# A nanobody against an Anaerolineae S-adenosylmethionine decarboxylase

The nanobody covers a helix near the end of the folded chain and the neighbouring strands of S-adenosylmethionine decarboxylase proenzyme from an Anaerolineae bacterium. This surface mixes charged, polar and hydrophobic side chains. All structures and effects on binding described here come from computation, not experiment.

Target sequence: MIFHHTQSIMGKHAIIDLSGCDSDIMRDRESILERLKQAAQIAKVTVVGHFEHYFSPEGYSAVLVLEESHLSIHTWPEYRYISLDLYSCNLETDFDAVEQFLAQEFKATTVESQLLKRKFSPTPVSAPVSLVQRLMGRRC

Starting nanobody: EVQLQASGGGLVQAGGSLRLSCAASRSISDLWSVGWYRQAPGKQRELVASILSSGKQFYPDSVKGRFAISRDNAENTVYLQMNSLKPEDTAVYYCNTRDKDFETFWGQGTQVTVSS

The two are predicted to dock like this:
């Protein structure tokens, strides 16, 4: 018997490139975290924590840990470029709204993006698995 | 797959108005976004308006306050109302749409020419 399982989608992962961004807005690095928190609210994802890094003389990186996984940003003001990624295990997450909001906030003239499905191939169960097994604090 | 038809372009004097239409082959309520873009000769294509399934709208500063996007779910059509047109708005205008899986579909362009 060939074990061909339908792949289980664990989440969707948006990979977003913003080009032609406003350099002055990007250099206002102290406001970036709040913009990311607003994007998370629009996506209806919950921020659990974050870490920021300020590069010298400019540039900014942050990762927001979400109940639903993560949102990250990396900026290159010298290239007017921002890379973002949003991974969410909640398949109803509004990735398009996050992209559009952040593109507008940074005044990007070009947006390129992909939405990847993150998947595993289920292993056949050789013994009964309890239906009440729960995730270790994960909401998805 | 979504088929898009953009129309409504033409020649208009500066300060005038035009209304563009983007008709979709399927219900636009099932799509995440519809966007209007423009491309002038020798320039990169740029976003001028978008509307999400939620009704939220986005505009760059260059057109904010002059352009308004709207949708009519019953007609499966998205409109771009362009007011106070400037010669700098001269371009080919395109609409696109994207579904919840980020599949993107483009319509044919419609020429807008704003004369001084």
């Amino acid at each position: 018997m060939i074990f061909h399982h339908t792949q289980s989608i664990m989440g969707k992962h948006a990979i977003i490139d913003l080009s032609g961004c406003d350099s002055d807005i990007m250099r206002d690095r102290e406001s970036i975290l709040e913009r990311l928190k607003q994007a998370a609210q629009i996506a209806k994802v919950t921020v659990v924590g974050h870490f920021e890094h300020y590069f010298s003389p400019e540039g900014y990186s942050a990762v927001l840990v979400l109940e639903e996984s993560h949102l990250s940003i990396h900026t290159w003001p010298e290239y007017r470029y921002i890379s973002l990624d949003l991974y969410s295990c909640n398949l109803e997450t509004d990735f398009d709204a996050v992209e559009q909001f952040l593109a507008q906030e940074f005044k990007a003239t070009t947006v390129e993006s992909q939405l990847l499905k993150r998947k595993f191939s289920p292993t056949p169960v050789s013994a009964p698995v309890s239906l009440v097994q729960r995730l270790m604090g994960r909401r998805c | 797959e979504v088929q898009l038809q953009a129309s409504g372009g033409g020649l208009v004097q500066a300060g005038g108005s035009l209304r563009l239409s983007c008709a979709a082959s399927r219900s636009i309520s099932d799509l995440w976004s519809v966007g209007w873009y423009r491309q002038a000769p020798g320039k990169q294509r740029e976003l001028v308006a978008s509307i999400l399934s939620s009704g939220k709208q986005f505009y760059p500063d260059s057109v904010k306050g002059r352009f308004a996007i709207s949708r009519d779910n019953a007609e499966n059509t998205v409109y771009l109302q362009m007011n106070s047109l400037k010669p700098e708005d001269t371009a080919v205008y395109y609409c696109n749409t994207r579904d919840k899986d980020f599949e993107t579909f483009w319509g044919q362009g419609t020429q807008v020419t704003v004369s001084s």

Numbering is sequential along each chain, with no antibody scheme. Each variant is made from, and compared with, the best design so far, called the incumbent.

## S50P + D101E

This pair brings a large predicted loss. In the incumbent, CDR2's S50 hydrogen-bonds to target Q100, and CDR3's D101 forms a salt bridge with target K12. Proline removes the hydroxyl and constrains the backbone, while glutamate lengthens the acid's reach. The variant cannot be placed reliably, and either change could be responsible.

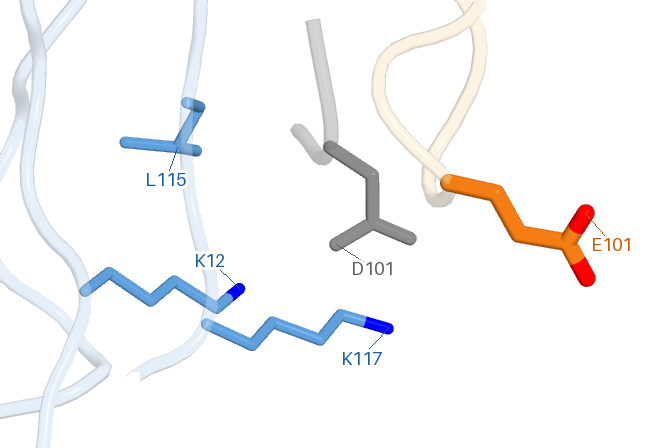
D101E, laid onto the incumbent's pose near target K12, L115 and K117, with the old side chain gray, the new one orange and target residues blue. These views use one predicted model apiece and draw its polar contacts as dashes; a bond that most other predictions lack is treated as absent in the text.

## F102W

F102W gives a predicted gain and becomes the incumbent. In CDR3, phenylalanine lies against target F95, D96, S113, Q114 and L115. Tryptophan keeps these contacts, reaches A14, I16 and E99, and hydrogen-bonds to D96. The larger ring probably fills the space between helix and strands better.

Elsewhere, binder Q44 and the Y59 backbone gain hydrogen bonds to target T110 and Q104 respectively, while binder S33 loses its bond to D96.

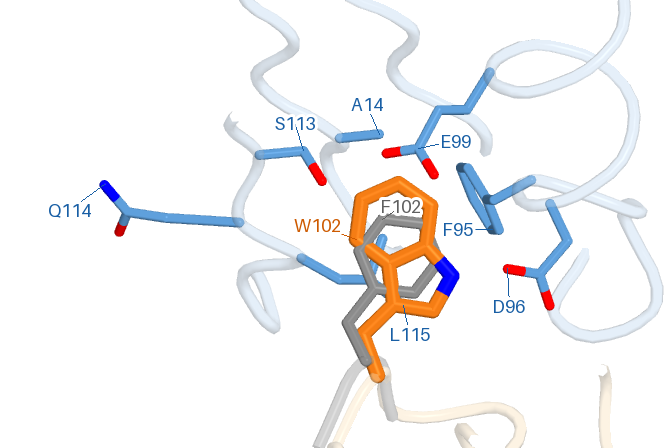
F102W among target A14, F95, D96, E99 and L115.

## S50R + D101P

These changes are predicted to destabilize the complex severely. Arginine puts a long, charged side chain where binder S50 bonds to target Q100. Proline removes the acid that now pairs with target K12 and K117. Crowding and lost charge pairing are both plausible, but no dependable pose emerges.

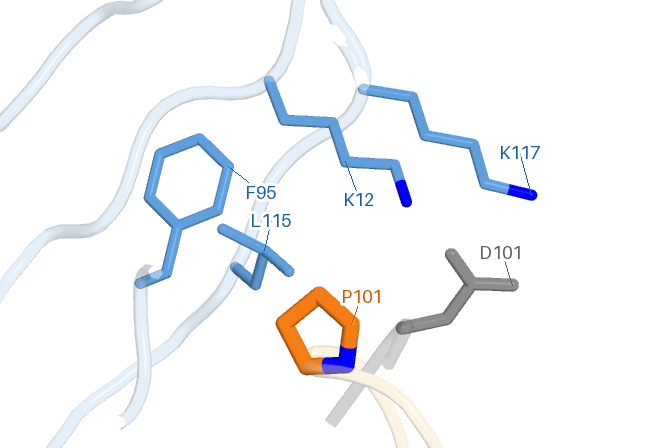
D101P, laid onto the incumbent's pose near target K12 and K117.

## K100S + W102Y

The result is a predicted loss. Serine removes a CDR3 positive charge close to target K12 and only grazes K12 and L115. Tyrosine hydrogen-bonds to target E99 and the F95 backbone, but gives up tryptophan's bond to D96 and its reach to A14 and I16. The new polar contacts may not repay the reduced burial, though the changes are not separated here.

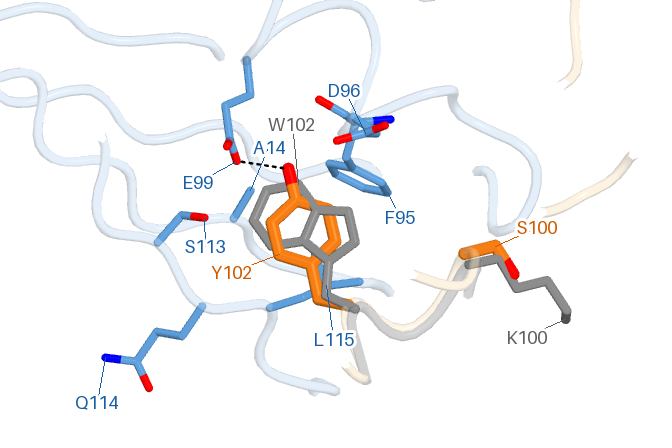
W102Y and K100S, with target A14, F95, D96, E99 and L115.

## L52R + R98I

A large predicted loss follows, with no trustworthy pose. CDR2's L52 rests against target D96 and A97, and CDR3's R98 forms salt bridges with target D96 and E99. Isoleucine cannot pair with those acids, and arginine may be too long and polar for the leucine's place.

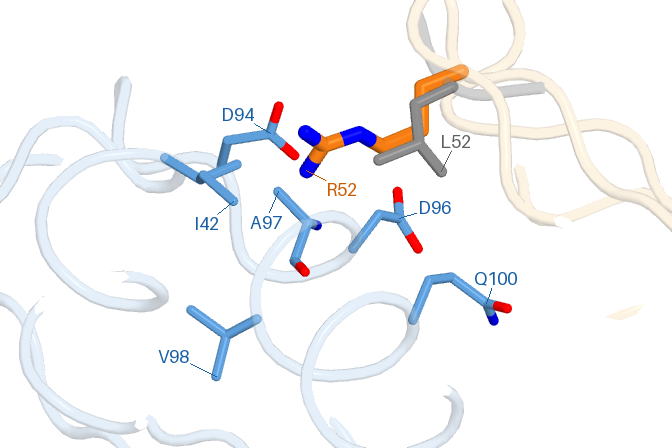
L52R, laid onto the incumbent's pose near target D96, A97 and Q100.

## L52I + Q57T

Together these CDR2 changes are predicted to stabilize the complex, and both are carried forward. Isoleucine touches target D96 and A97, as leucine does, and position 57 has no lasting target contact before or after. Binder Q44 loses its bond to target T110. The contacts do not explain the gain.

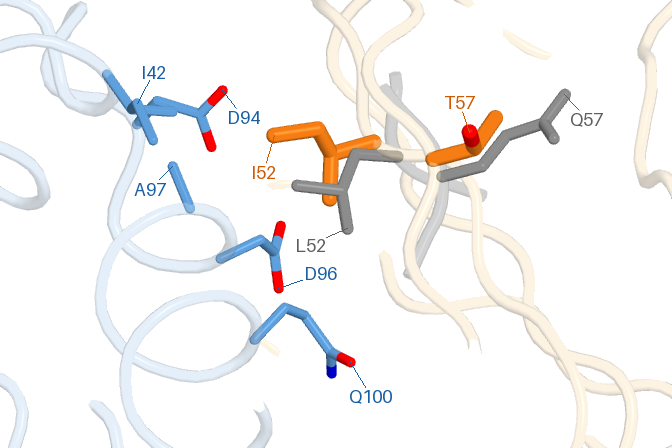
L52I and Q57T, with target D96, A97 and Q100.

## F58M + K100Y

This variant shows a large predicted loss and cannot be positioned with confidence. CDR2's F58 lies on target Q100, F101 and Q104, where flexible methionine may be a poor substitute for a flat ring. Tyrosine adds bulk where binder K100 only brushes target K12 and L115.

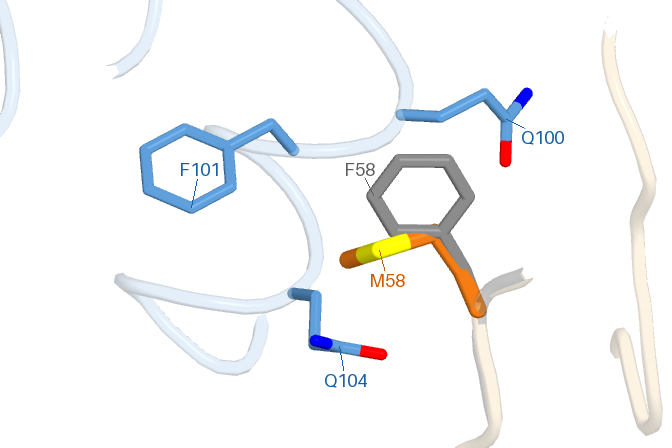
F58M, laid onto the incumbent's pose beside target Q100, F101 and Q104.

## I52L + W102F

Restoring both starting residues is predicted to destabilize the complex. Leucine keeps target A97 but loses D96. Phenylalanine loses target A14, I16, E99 and S113, along with the hydrogen bond to D96. Binder W32 picks up contact with target F95 and D96, apparently too little to compensate. The loss fits the earlier gain from tryptophan alone, though position 52 may contribute.

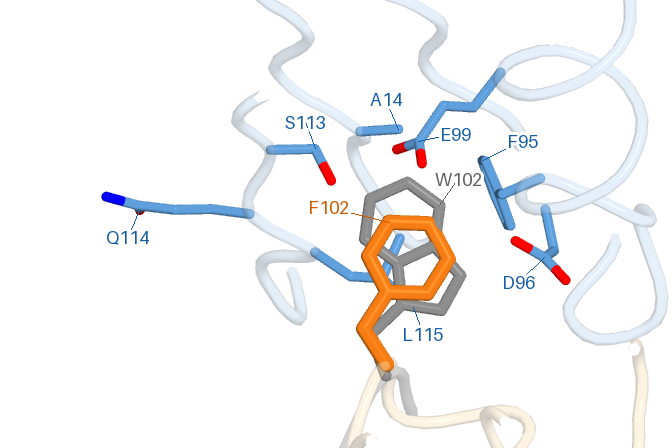
W102F among target A14, F95, D96, E99 and L115.

## K100Y + W102Q

The predicted loss is large. Glutamine can donate a hydrogen bond but lacks the broad face that binder W102 presents to target A14, I16, F95 and L115. Tyrosine again replaces a lysine at the edge of the interface. The pose is uncertain, and neither change is isolated.

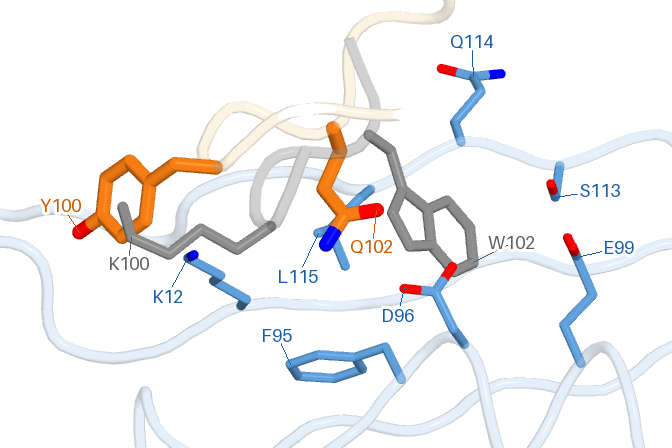
W102Q and K100Y, laid onto the incumbent's pose near target K12, F95, D96 and L115.

## L31F + W32T

This CDR1 pair yields a predicted gain and joins the incumbent. Binder W32 has no persistent target contact at this stage, whereas threonine hydrogen-bonds to target D96. L31 skims D96, while phenylalanine makes no stable contact. Binder S33 also gains a bond to target Q100. A small hydroxyl plausibly suits the acid, but the credit belongs to the pair.

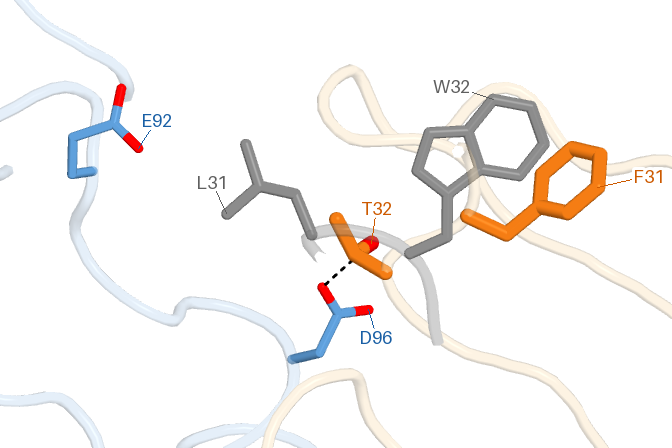
W32T and L31F near target E92 and D96.

## F58I + D101L

The pair is predicted to destabilize the complex greatly, and no convincing pose results. Branched isoleucine replaces the ring lying on target Q100, F101 and Q104. Leucine resembles aspartate in shape but cannot form its salt bridges with target K12 and K117. Either could account for the loss.

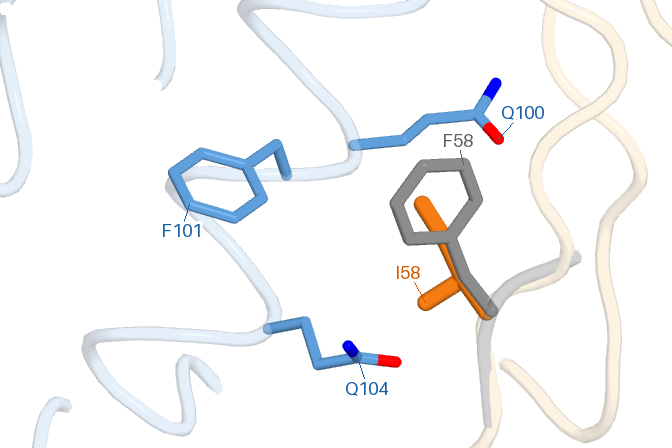
F58I, laid onto the incumbent's pose beside target Q100, F101 and Q104.

## K100S

Predicted binding is essentially unchanged, so the incumbent keeps its lysine. Both residues hydrogen-bond to target K12 through the backbone, and removing the nearby like charge brings no clear benefit. This suggests that W102Y drives the earlier loss from K100S + W102Y, although the background differs.

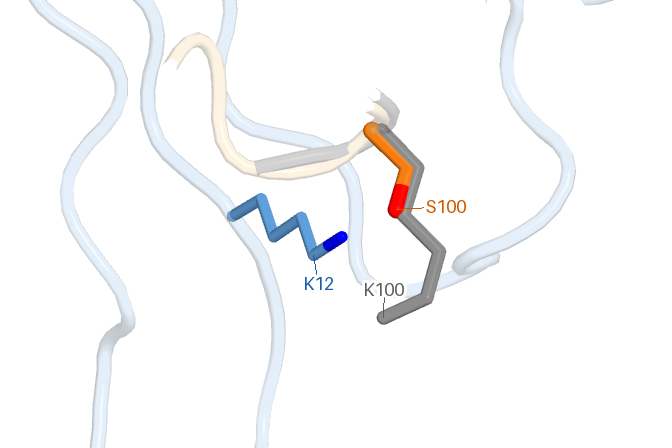
K100S beside target K12.

## V34L + K56S + F58Y

These changes bring a predicted gain and are all kept. In CDR2, serine trades lysine's contact with target I42 for side-chain and backbone hydrogen bonds to target Q100. Tyrosine keeps Q100 and Q104, exchanges F101 for A103, and bonds to the target backbone at A103 and A108, as its added hydroxyl allows. Position 34 makes no regular target contact either way.

Binder L47 gains a backbone-to-backbone bond with target T109, I52 reaches Q100, and R98 bonds to S113. Binder S33 loses its contacts with D96 and Q100, and Y59 its bond to Q104. The interface appears to resettle, so no single change earns the credit.

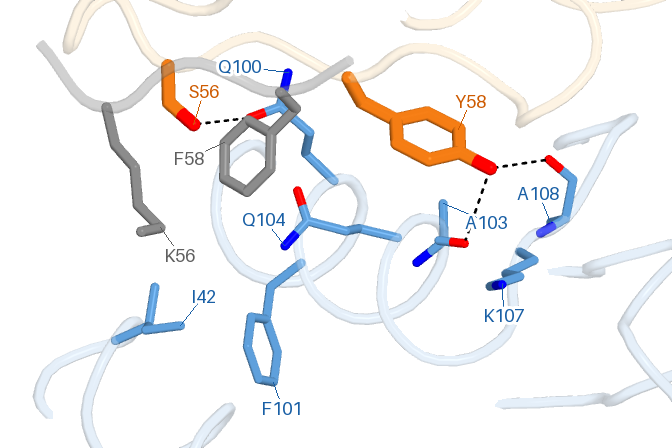
F58Y and K56S, with target I42, Q100, A103, Q104 and A108.

## I52K

This single change causes a large predicted loss. Lysine still touches target D96 and Q100 but loses A97, and forms no salt bridge with the acid. Binder S50 and the S56 backbone lose hydrogen bonds to target Q100, while the T57 backbone gains one. A compact hydrophobic residue probably seats CDR2 better than a long, charged one.

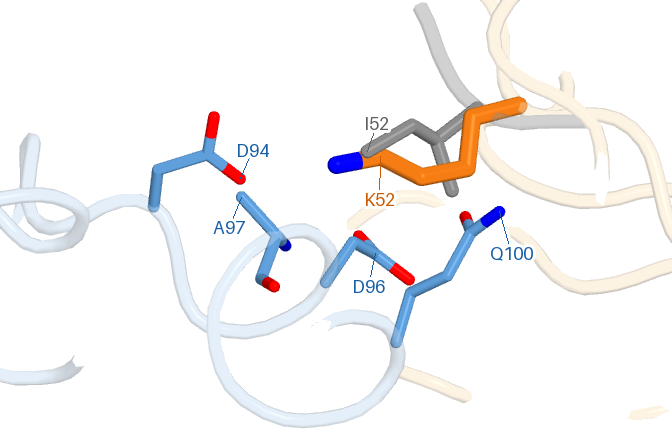
I52K beside target D96, A97 and Q100.

## T57S + R98G

A large predicted loss leaves this variant without a credible pose. Binder T57 only grazes target Q100 and Q104, whereas R98 pairs with D96 and E99 and bonds to S113. Glycine removes that whole side chain, making it the likelier cause, though it is not tested alone.

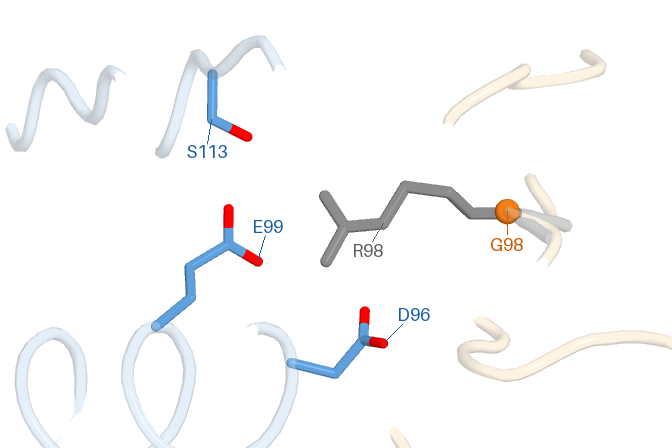
R98G, laid onto the incumbent's pose near target D96, E99 and S113.

## W102L

Leucine is predicted to destabilize the complex sharply. It retains target F95, D96 and L115, but loses A14, I16, E99, S113, Q114 and the hydrogen bond to D96. Binder I52 also loses contact with D96, while T32 settles against it. Hydrophobicity alone seems insufficient at this position.

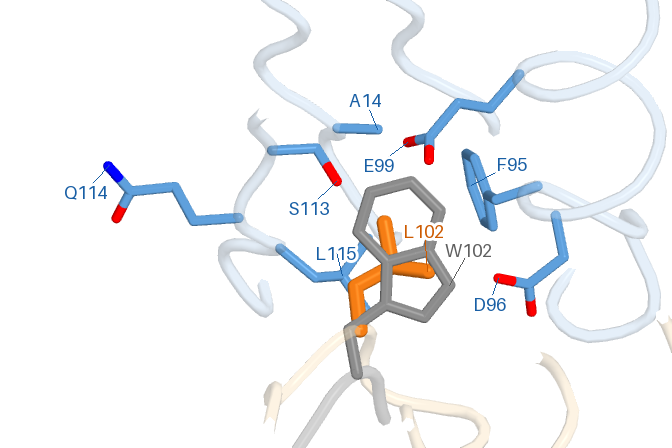
W102L among target A14, F95, D96, E99 and L115.

## The final design

The best design carries L31F + W32T + V34L + L52I + K56S + Q57T + F58Y + F102W. It shows a large predicted gain over the start, and its interface is modelled with confidence.

Final nanobody: EVQLQASGGGLVQAGGSLRLSCAASRSISDFTSLGWYRQAPGKQRELVASIISSGSTYYPDSVKGRFAISRDNAENTVYLQMNSLKPEDTAVYYCNTRDKDWETFWGQGTQVTVSS

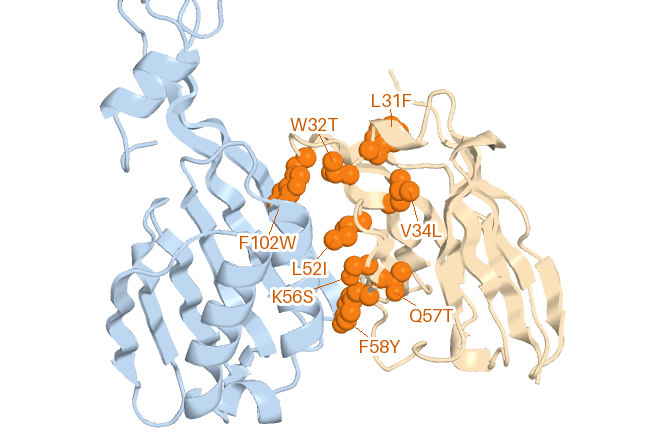
The final complex, with the target pale blue, the binder pale orange and side chains that differ from the start as orange spheres.

## What this target wants

The predictions favor tryptophan at binder position 102, reaching target A14 and I16 while bonding to D96. They also favor a compact hydrophobic residue at 52, against target A97. Both preferences rest on single changes.

Evidence from combined changes supports binder R98 against target D96 and E99, and D101 against target K12 and K117. It also favors small hydroxyl residues at 32, facing target D96, and at 50 and 56, facing target Q100, with tyrosine at 58 along the helix. The framework adds backbone bonds to target T109 and T110, and a salt bridge from binder D61 to target K107.

Binder position 100 accepts lysine or serine, though tyrosine appears only in variants with large predicted losses. The predictions argue against smaller residues at 102 and positive charge at 52. Less directly, they argue against removing the ring at 58 or replacing S50, R98 or D101.